Q: The target is ubiquitin-like protein 5 from Neoptera: MLEITCNDRLGKKVRVKCNPDDTIGDLKKLIAAQTGTHWEKIVLKKWYTIYKDHIKLQDYEIHDGMNLELYYQ

The starting design is a 91-residue minibinder: SVHIEFKFKKPYSKEELLKIYKEGQENLDKILDPKIPLEEKKNIVYAMSDKYFSAESSELARKALKEAPEAKTANSIMLQMMDKIGKAIEQ

Modelled complex:
Amino acid sequence: MLEITCNDRLGKKVRVKCNPDDTIGDLKKLIAAQTGTHWEKIVLKKWYTIYKDHIKLQDYEIHDGMNLELYYQ
Amino acid sequence: SVHIEFKFKKPYSKEELLKIYKEGQENLDKILDPKIPLEEKKNIVYAMSDKYFSAESSELARKALKEAPEAKTANSIMLQMMDKIGKAIEQ
Repeated sequence: MLEITCNDRLGKKVRVKCNPDDTIGDLKKLIAAQTGTHWEKIVLKKWYTIYKDHIKLQDYEIHDGMNLELYYQ
Repeated sequence: SVHIEFKFKKPYSKEELLKIYKEGQENLDKILDPKIPLEEKKNIVYAMSDKYFSAESSELARKALKEAPEAKTANSIMLQMMDKIGKAIEQ
């Protein structure tokens, strides 16, 4: 069980509990459920890496307490 | 997993670091592809480290993959190189 903090451009924080075996797409769907947005419009980044939907969180070494950048397209 | 203190081969400009980071993203995409054989993943890691990081850093990367020859190790090492580059861009 991981808790990930996603920060948007306006400084709002979305905290999501997820599993290391979840994909980035799964994480986007959890964020969408909390924010009332469509998951397909969500882009997750860390620095200059745009995370791809089909890759597992653990394969990007996304860990508990990590902060991700949240964008809407 | 193994932590490596990567050191740049030389002082890169911000413009150069951005291009290097983009190369790192492309390499990471290949390493994360399950269709790519482990030996090719290793060579991608070695080429990246040899090109942009010190000989000492490159030797540590080779040692880590020799001791734990698996895709997870290649993922970790590439991510660590990109972390180093990303932090340098922000400074």

How does it sit on the target?

A: All structures and outcomes here are computed, not measured. The binder uses helices 1 and 4 to cover a site made mostly of loops. On helix 1, L18 and Y21 rest against the target's Y48, Y21 hydrogen-bonds to its T49, and Q25 bonds to its Y48 backbone. Further along, D29 forms a salt bridge with target K52, L28 meets target Y60, and L32 lies against target I55, D59 and Y60.

On helix 4, S76 hydrogen-bonds to target E61, and L79 covers target Y60 and E61. Binder D83, K87 and E90 gather around the target's W47, while I89 meets its Y48.

Q: Rate E to Q at position 90 of the binder: is it predicted to help, hurt or be neutral?

A: Neutral, so the starting sequence remains the working design. Glutamine still lies against target W47 but loses glutamate's hydrogen bond to it. Binder D83 picks up a bond to W47, which may compensate.

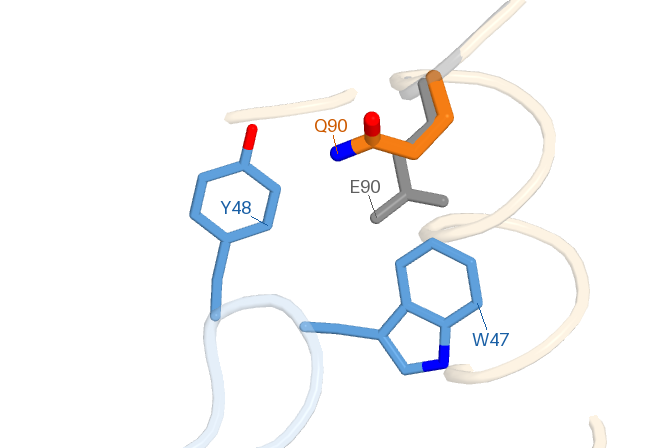
E to Q at position 90 beside target W47 and Y48, with the old side chain gray, the new one orange and target residues blue. Throughout, dashed lines are the polar contacts of just the one model drawn; the discussion ignores those that don't recur across predictions.

Q: How is the predicted favourability of binding affected by M to L at position 82?

A: It goes up, and L82 enters the working design. Methionine only grazes target T49, and leucine grazes T49 and W47. More changes nearby: binder Y21 now rests on target W47, D83 hydrogen-bonds to it, and binder N75 bonds to the target's D59 backbone. The less flexible leucine may help its neighbours settle.

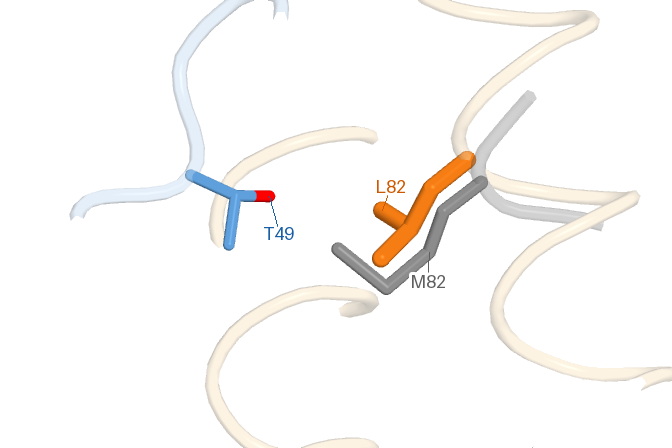
M to L at position 82, with target T49.

Q: If you tried N to R at position 75, what outcome for binding would you anticipate?

A: A predicted decline, so N75 stays. Arginine keeps the bond to the target's D59 backbone, leans on D59 and adds salt bridges to D59 and E61. However, binder S76 loses its bond to E61, D29 its packing on target K52, and L32 its contact with target I55. Accommodating the long side chain may shift the rest of the interface.

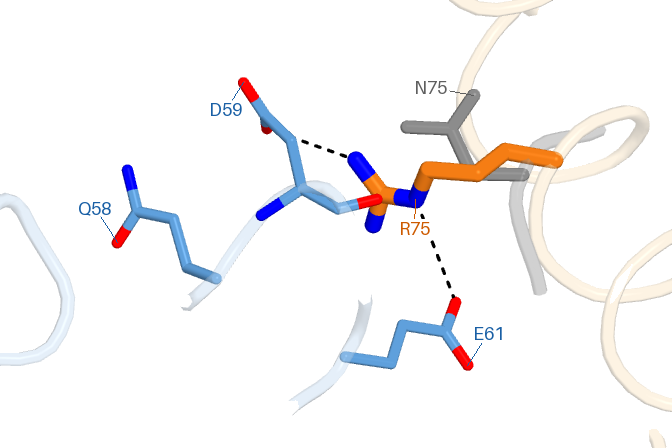
N to R at position 75, with target Q58, D59 and E61.

Q: What is the predicted verdict on K to R at position 87: helps, hurts or neutral?

A: Neutral, and the working design keeps K87. Both long, positive side chains lie against target W47, and they seem to serve about equally well.

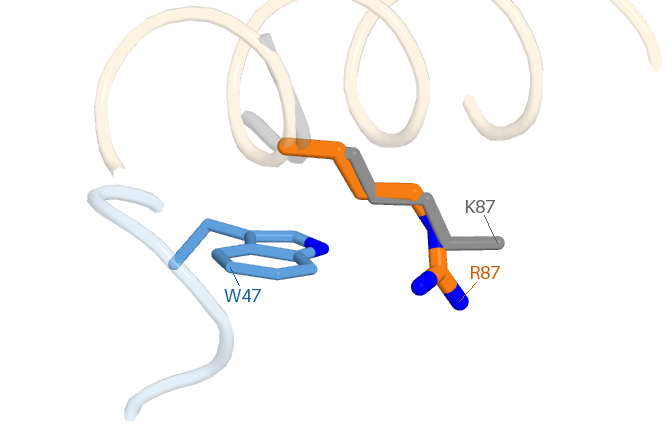
K to R at position 87, with target W47.

Q: What does D to N at position 29 do to the computed favourability of binding?

A: It goes down sharply, and D29 is retained. Aspartate pairs with target K52, whereas the asparagine variant has no reliable placement on the target. The two residues are similar in size, which points to the negative charge as the missing ingredient.

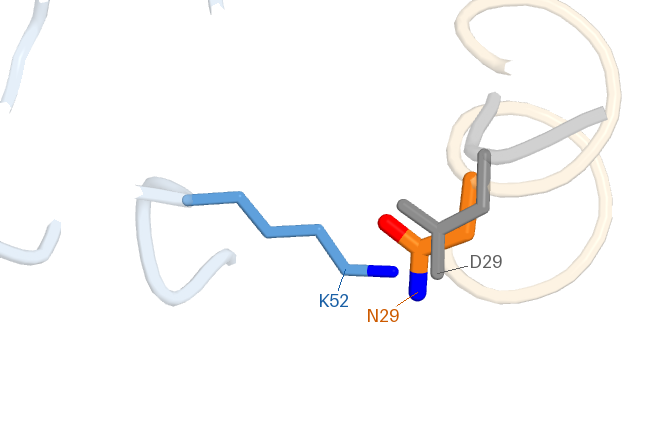
D to N at position 29, with target K52.

Q: What would you expect for binding from L to M at position 28?

A: A decline is predicted, so leucine stays. It sits against target Y60, while methionine gives up that contact and only brushes target D59. Both are hydrophobic, so leucine's branched shape probably fits the ring better.

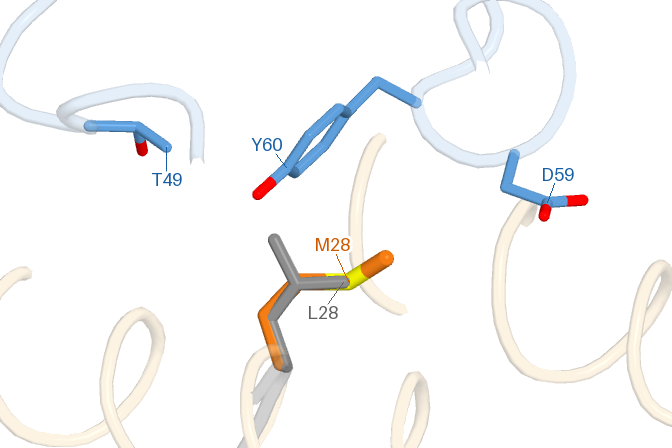
L to M at position 28, with target T49, D59 and Y60.

Q: Rate L to A at position 32 for predicted binding.

A: It hurts badly and is dropped. Leucine spans target I55, D59 and Y60, and with alanine no dependable complex emerges. A methyl group is presumably too short to cover that partly hydrophobic patch.

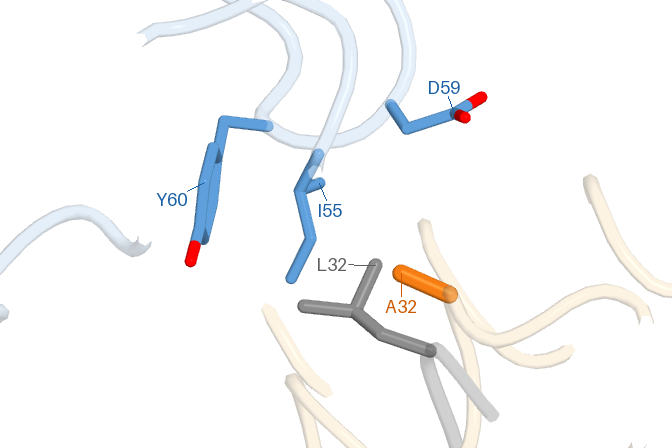
L to A at position 32, with target I55, D59 and Y60.

Q: How does the modelled favourability of binding respond to L to Q at position 79?

A: It falls steeply, so L79 remains. Glutamine keeps leucine's contacts with target Y60 and E61 and adds a hydrogen bond to the D59 backbone, while binder D83 loses its bond to target W47. One likely cost is burying a polar amide where leucine offers a nonpolar surface.

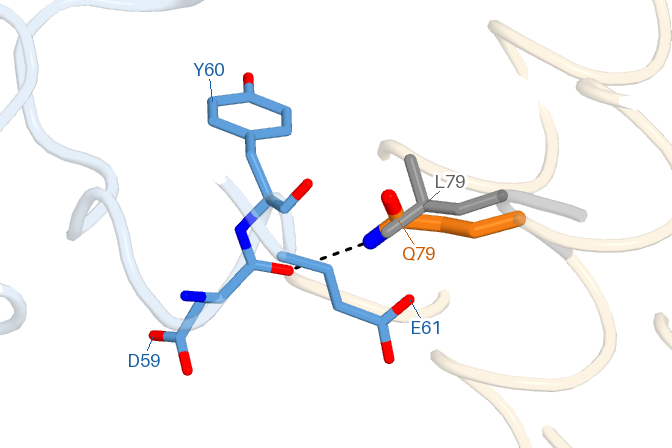
L to Q at position 79, with target D59, Y60 and E61.

Q: If you tried K to E at position 72, what would you anticipate?

A: A large decline in predicted binding, so K72 is kept. Lysine has only marginal contact with target E61, and glutamate makes no stable contact at all. Binder N75 also loses its bond to the target's D59 backbone. These small changes hardly explain so large a drop, but the new negative charge may be repelled at a distance by D59 and E61.

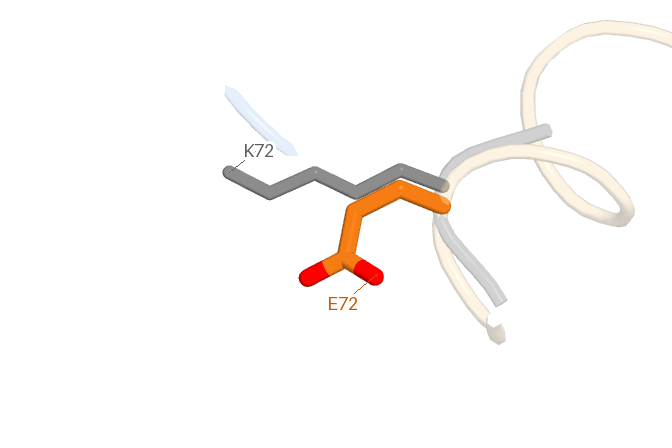
K to E at position 72, with no target residue near enough to be drawn.

Q: Is G to W at position 86 predicted to help, hurt or be neutral?

A: It hurts greatly, and glycine stays. G86 just skims target W47, and the tryptophan variant cannot be placed with confidence. Having no side chain, glycine probably leaves room for W47 that a bulky ring would take away.

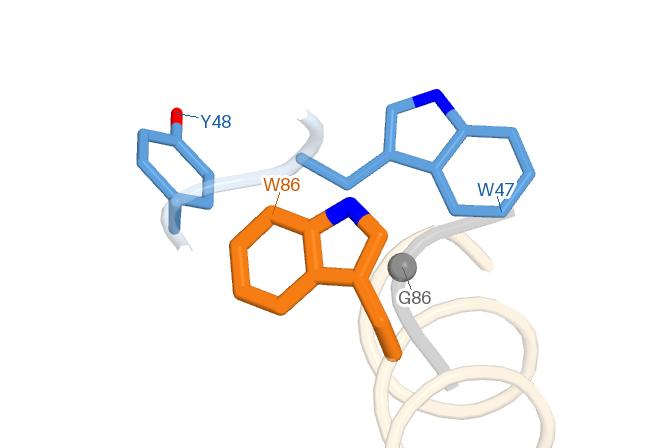
G to W at position 86, with target W47 and Y48.

Q: How is the computed favourability of binding affected by L to Y at position 79?

A: It drops a long way, and the working design is unchanged. Leucine's fit against target Y60 and E61 gives way to an uncertain binding position. Tyrosine may simply be too large. Taken with the glutamine variant, this suggests the spot suits a nonpolar side chain of moderate size.

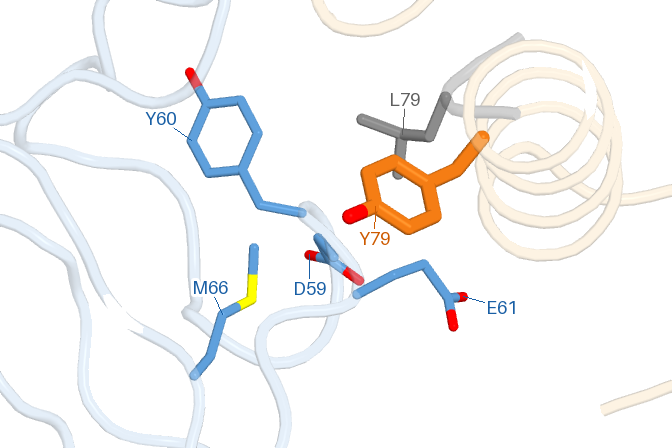
L to Y at position 79, with target D59, Y60, E61 and M66.

Q: What outcome would you expect from L to F at position 18?

A: A predicted improvement, and F18 joins L82 in the working design. Both leucine and phenylalanine rest on target Y48, but the aromatic ring plausibly offers it a broader surface. Binder D29 stops packing against target K52, though their salt bridge holds.

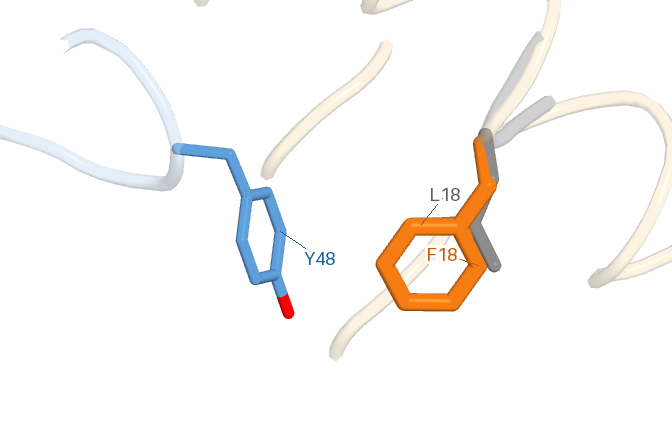
L to F at position 18, with target Y48.

Q: With F18 in place, how does N to R at position 75 rate for predicted binding?

A: It hurts, and asparagine is kept. Arginine again preserves the bond to the target's D59 backbone and adds packing and a salt bridge with D59, though none with E61. No other contacts are lost this time, so the contacts leave the decline unexplained. In neither background does the added charge pairing bring a gain.

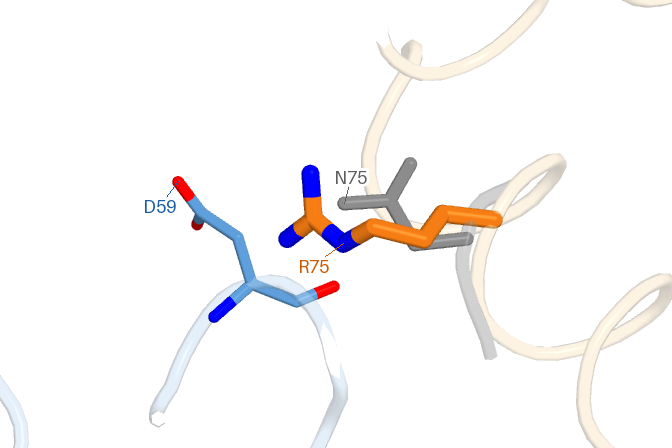
N to R at position 75 in the design carrying F18, with target D59.

Q: What happens to the modelled favourability of binding with L to I at position 32?

A: It goes down, so L32 stays. Isoleucine reaches the same target residues, I55, D59 and Y60. But binder D29 trades its salt bridge with target K52 for packing alone, and binder N75 loses its bond to the D59 backbone. Branching closer to the main chain may alter how the helix seats. Together with the alanine variant, this suggests that both reach and shape matter.

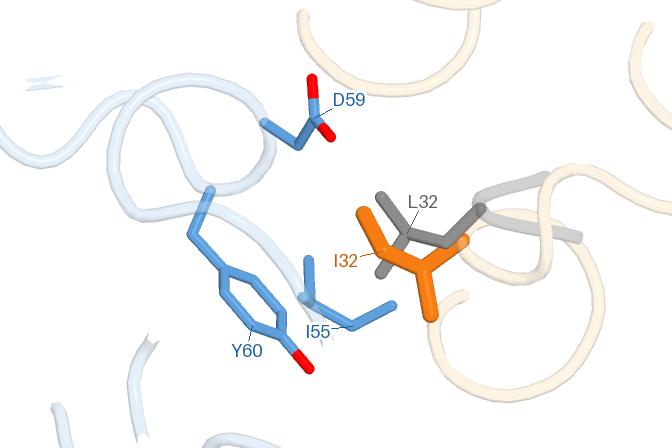
L to I at position 32, with target I55, D59 and Y60.

Q: If you tried Q to D at position 25, what would you anticipate for binding?

A: A large predicted improvement, and D25 is carried into the working design. Glutamine bonds to the target's Y48 backbone, whereas aspartate hydrogen-bonds to target T49 and nestles against it. The shorter side chain, with a carboxylate that accepts hydrogen bonds well, seems a closer match for this loop.

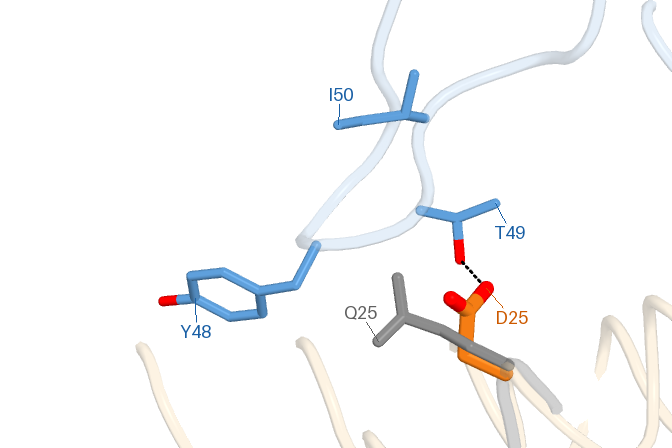
Q to D at position 25, with target Y48, T49 and I50.

Q: Rate D to R at position 29 for its predicted effect.

A: It hurts severely, and aspartate remains. D29 forms a salt bridge with target K52, while the arginine variant yields no trustworthy arrangement. Arginine would bring a positive charge up to the lysine. Since neutral asparagine also fares badly, the common cause is probably the lost charge pair.

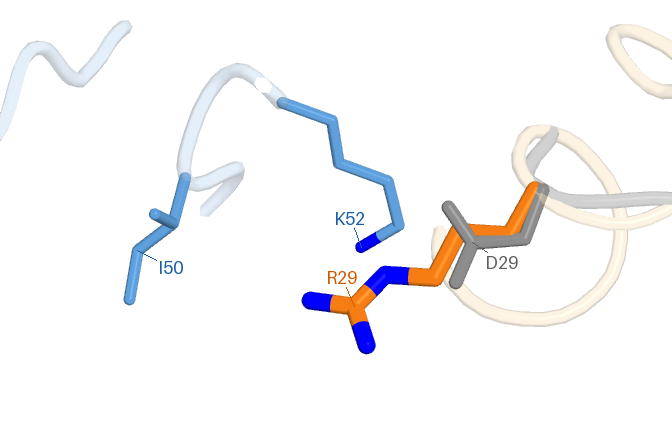
D to R at position 29, laid onto the earlier design's pose, with target I50 and K52.

Q: Which design is best overall?

A: The one combining M to L at position 82, L to F at position 18 and Q to D at position 25. It is predicted to bind far better than the start, with a confidently modelled interface. Its sequence is: SVHIEFKFKKPYSKEELFKIYKEGDENLDKILDPKIPLEEKKNIVYAMSDKYFSAESSELARKALKEAPEAKTANSIMLQMLDKIGKAIEQ

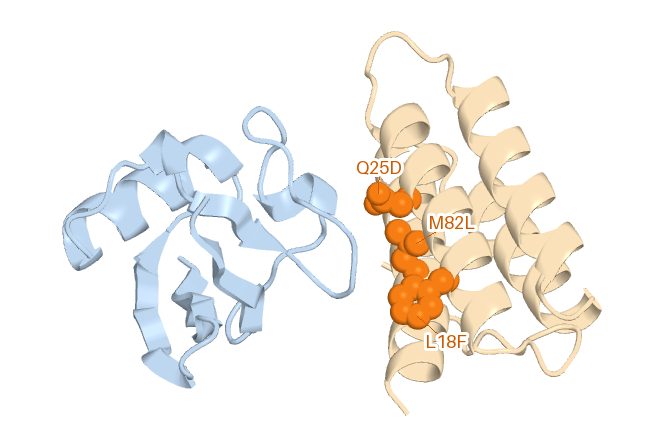
The whole final complex, with the target pale blue, the binder pale orange and the side chains that differ from the start as orange spheres.

Q: What does this target want from a binder?

A: Along the target's W47, Y48 and T49 loop, the predictions favor an aromatic ring at binder position 18, a short acidic residue at 25, leucine at 82 and the space left by glycine at 86. Binder Y21 also packs and hydrogen-bonds extensively along this loop, though no variant tests it. Around target Y60, they favor leucines at 28, 32 and 79. Target K52 calls for a negative charge at 29, and the acidic patch of D59 and E61 is better served by lysine at 72 and asparagine at 75. Positions 87 and 90 tolerate the conservative substitutions tried.

The predictions argue against bulk at 79 or 86, a polar residue at 79, shortening or reshaping the leucines around Y60, removing the charge at 29 and placing an acid at 72. An extra salt bridge or hydrogen bond, as at 75 and 79, does not by itself improve predicted binding.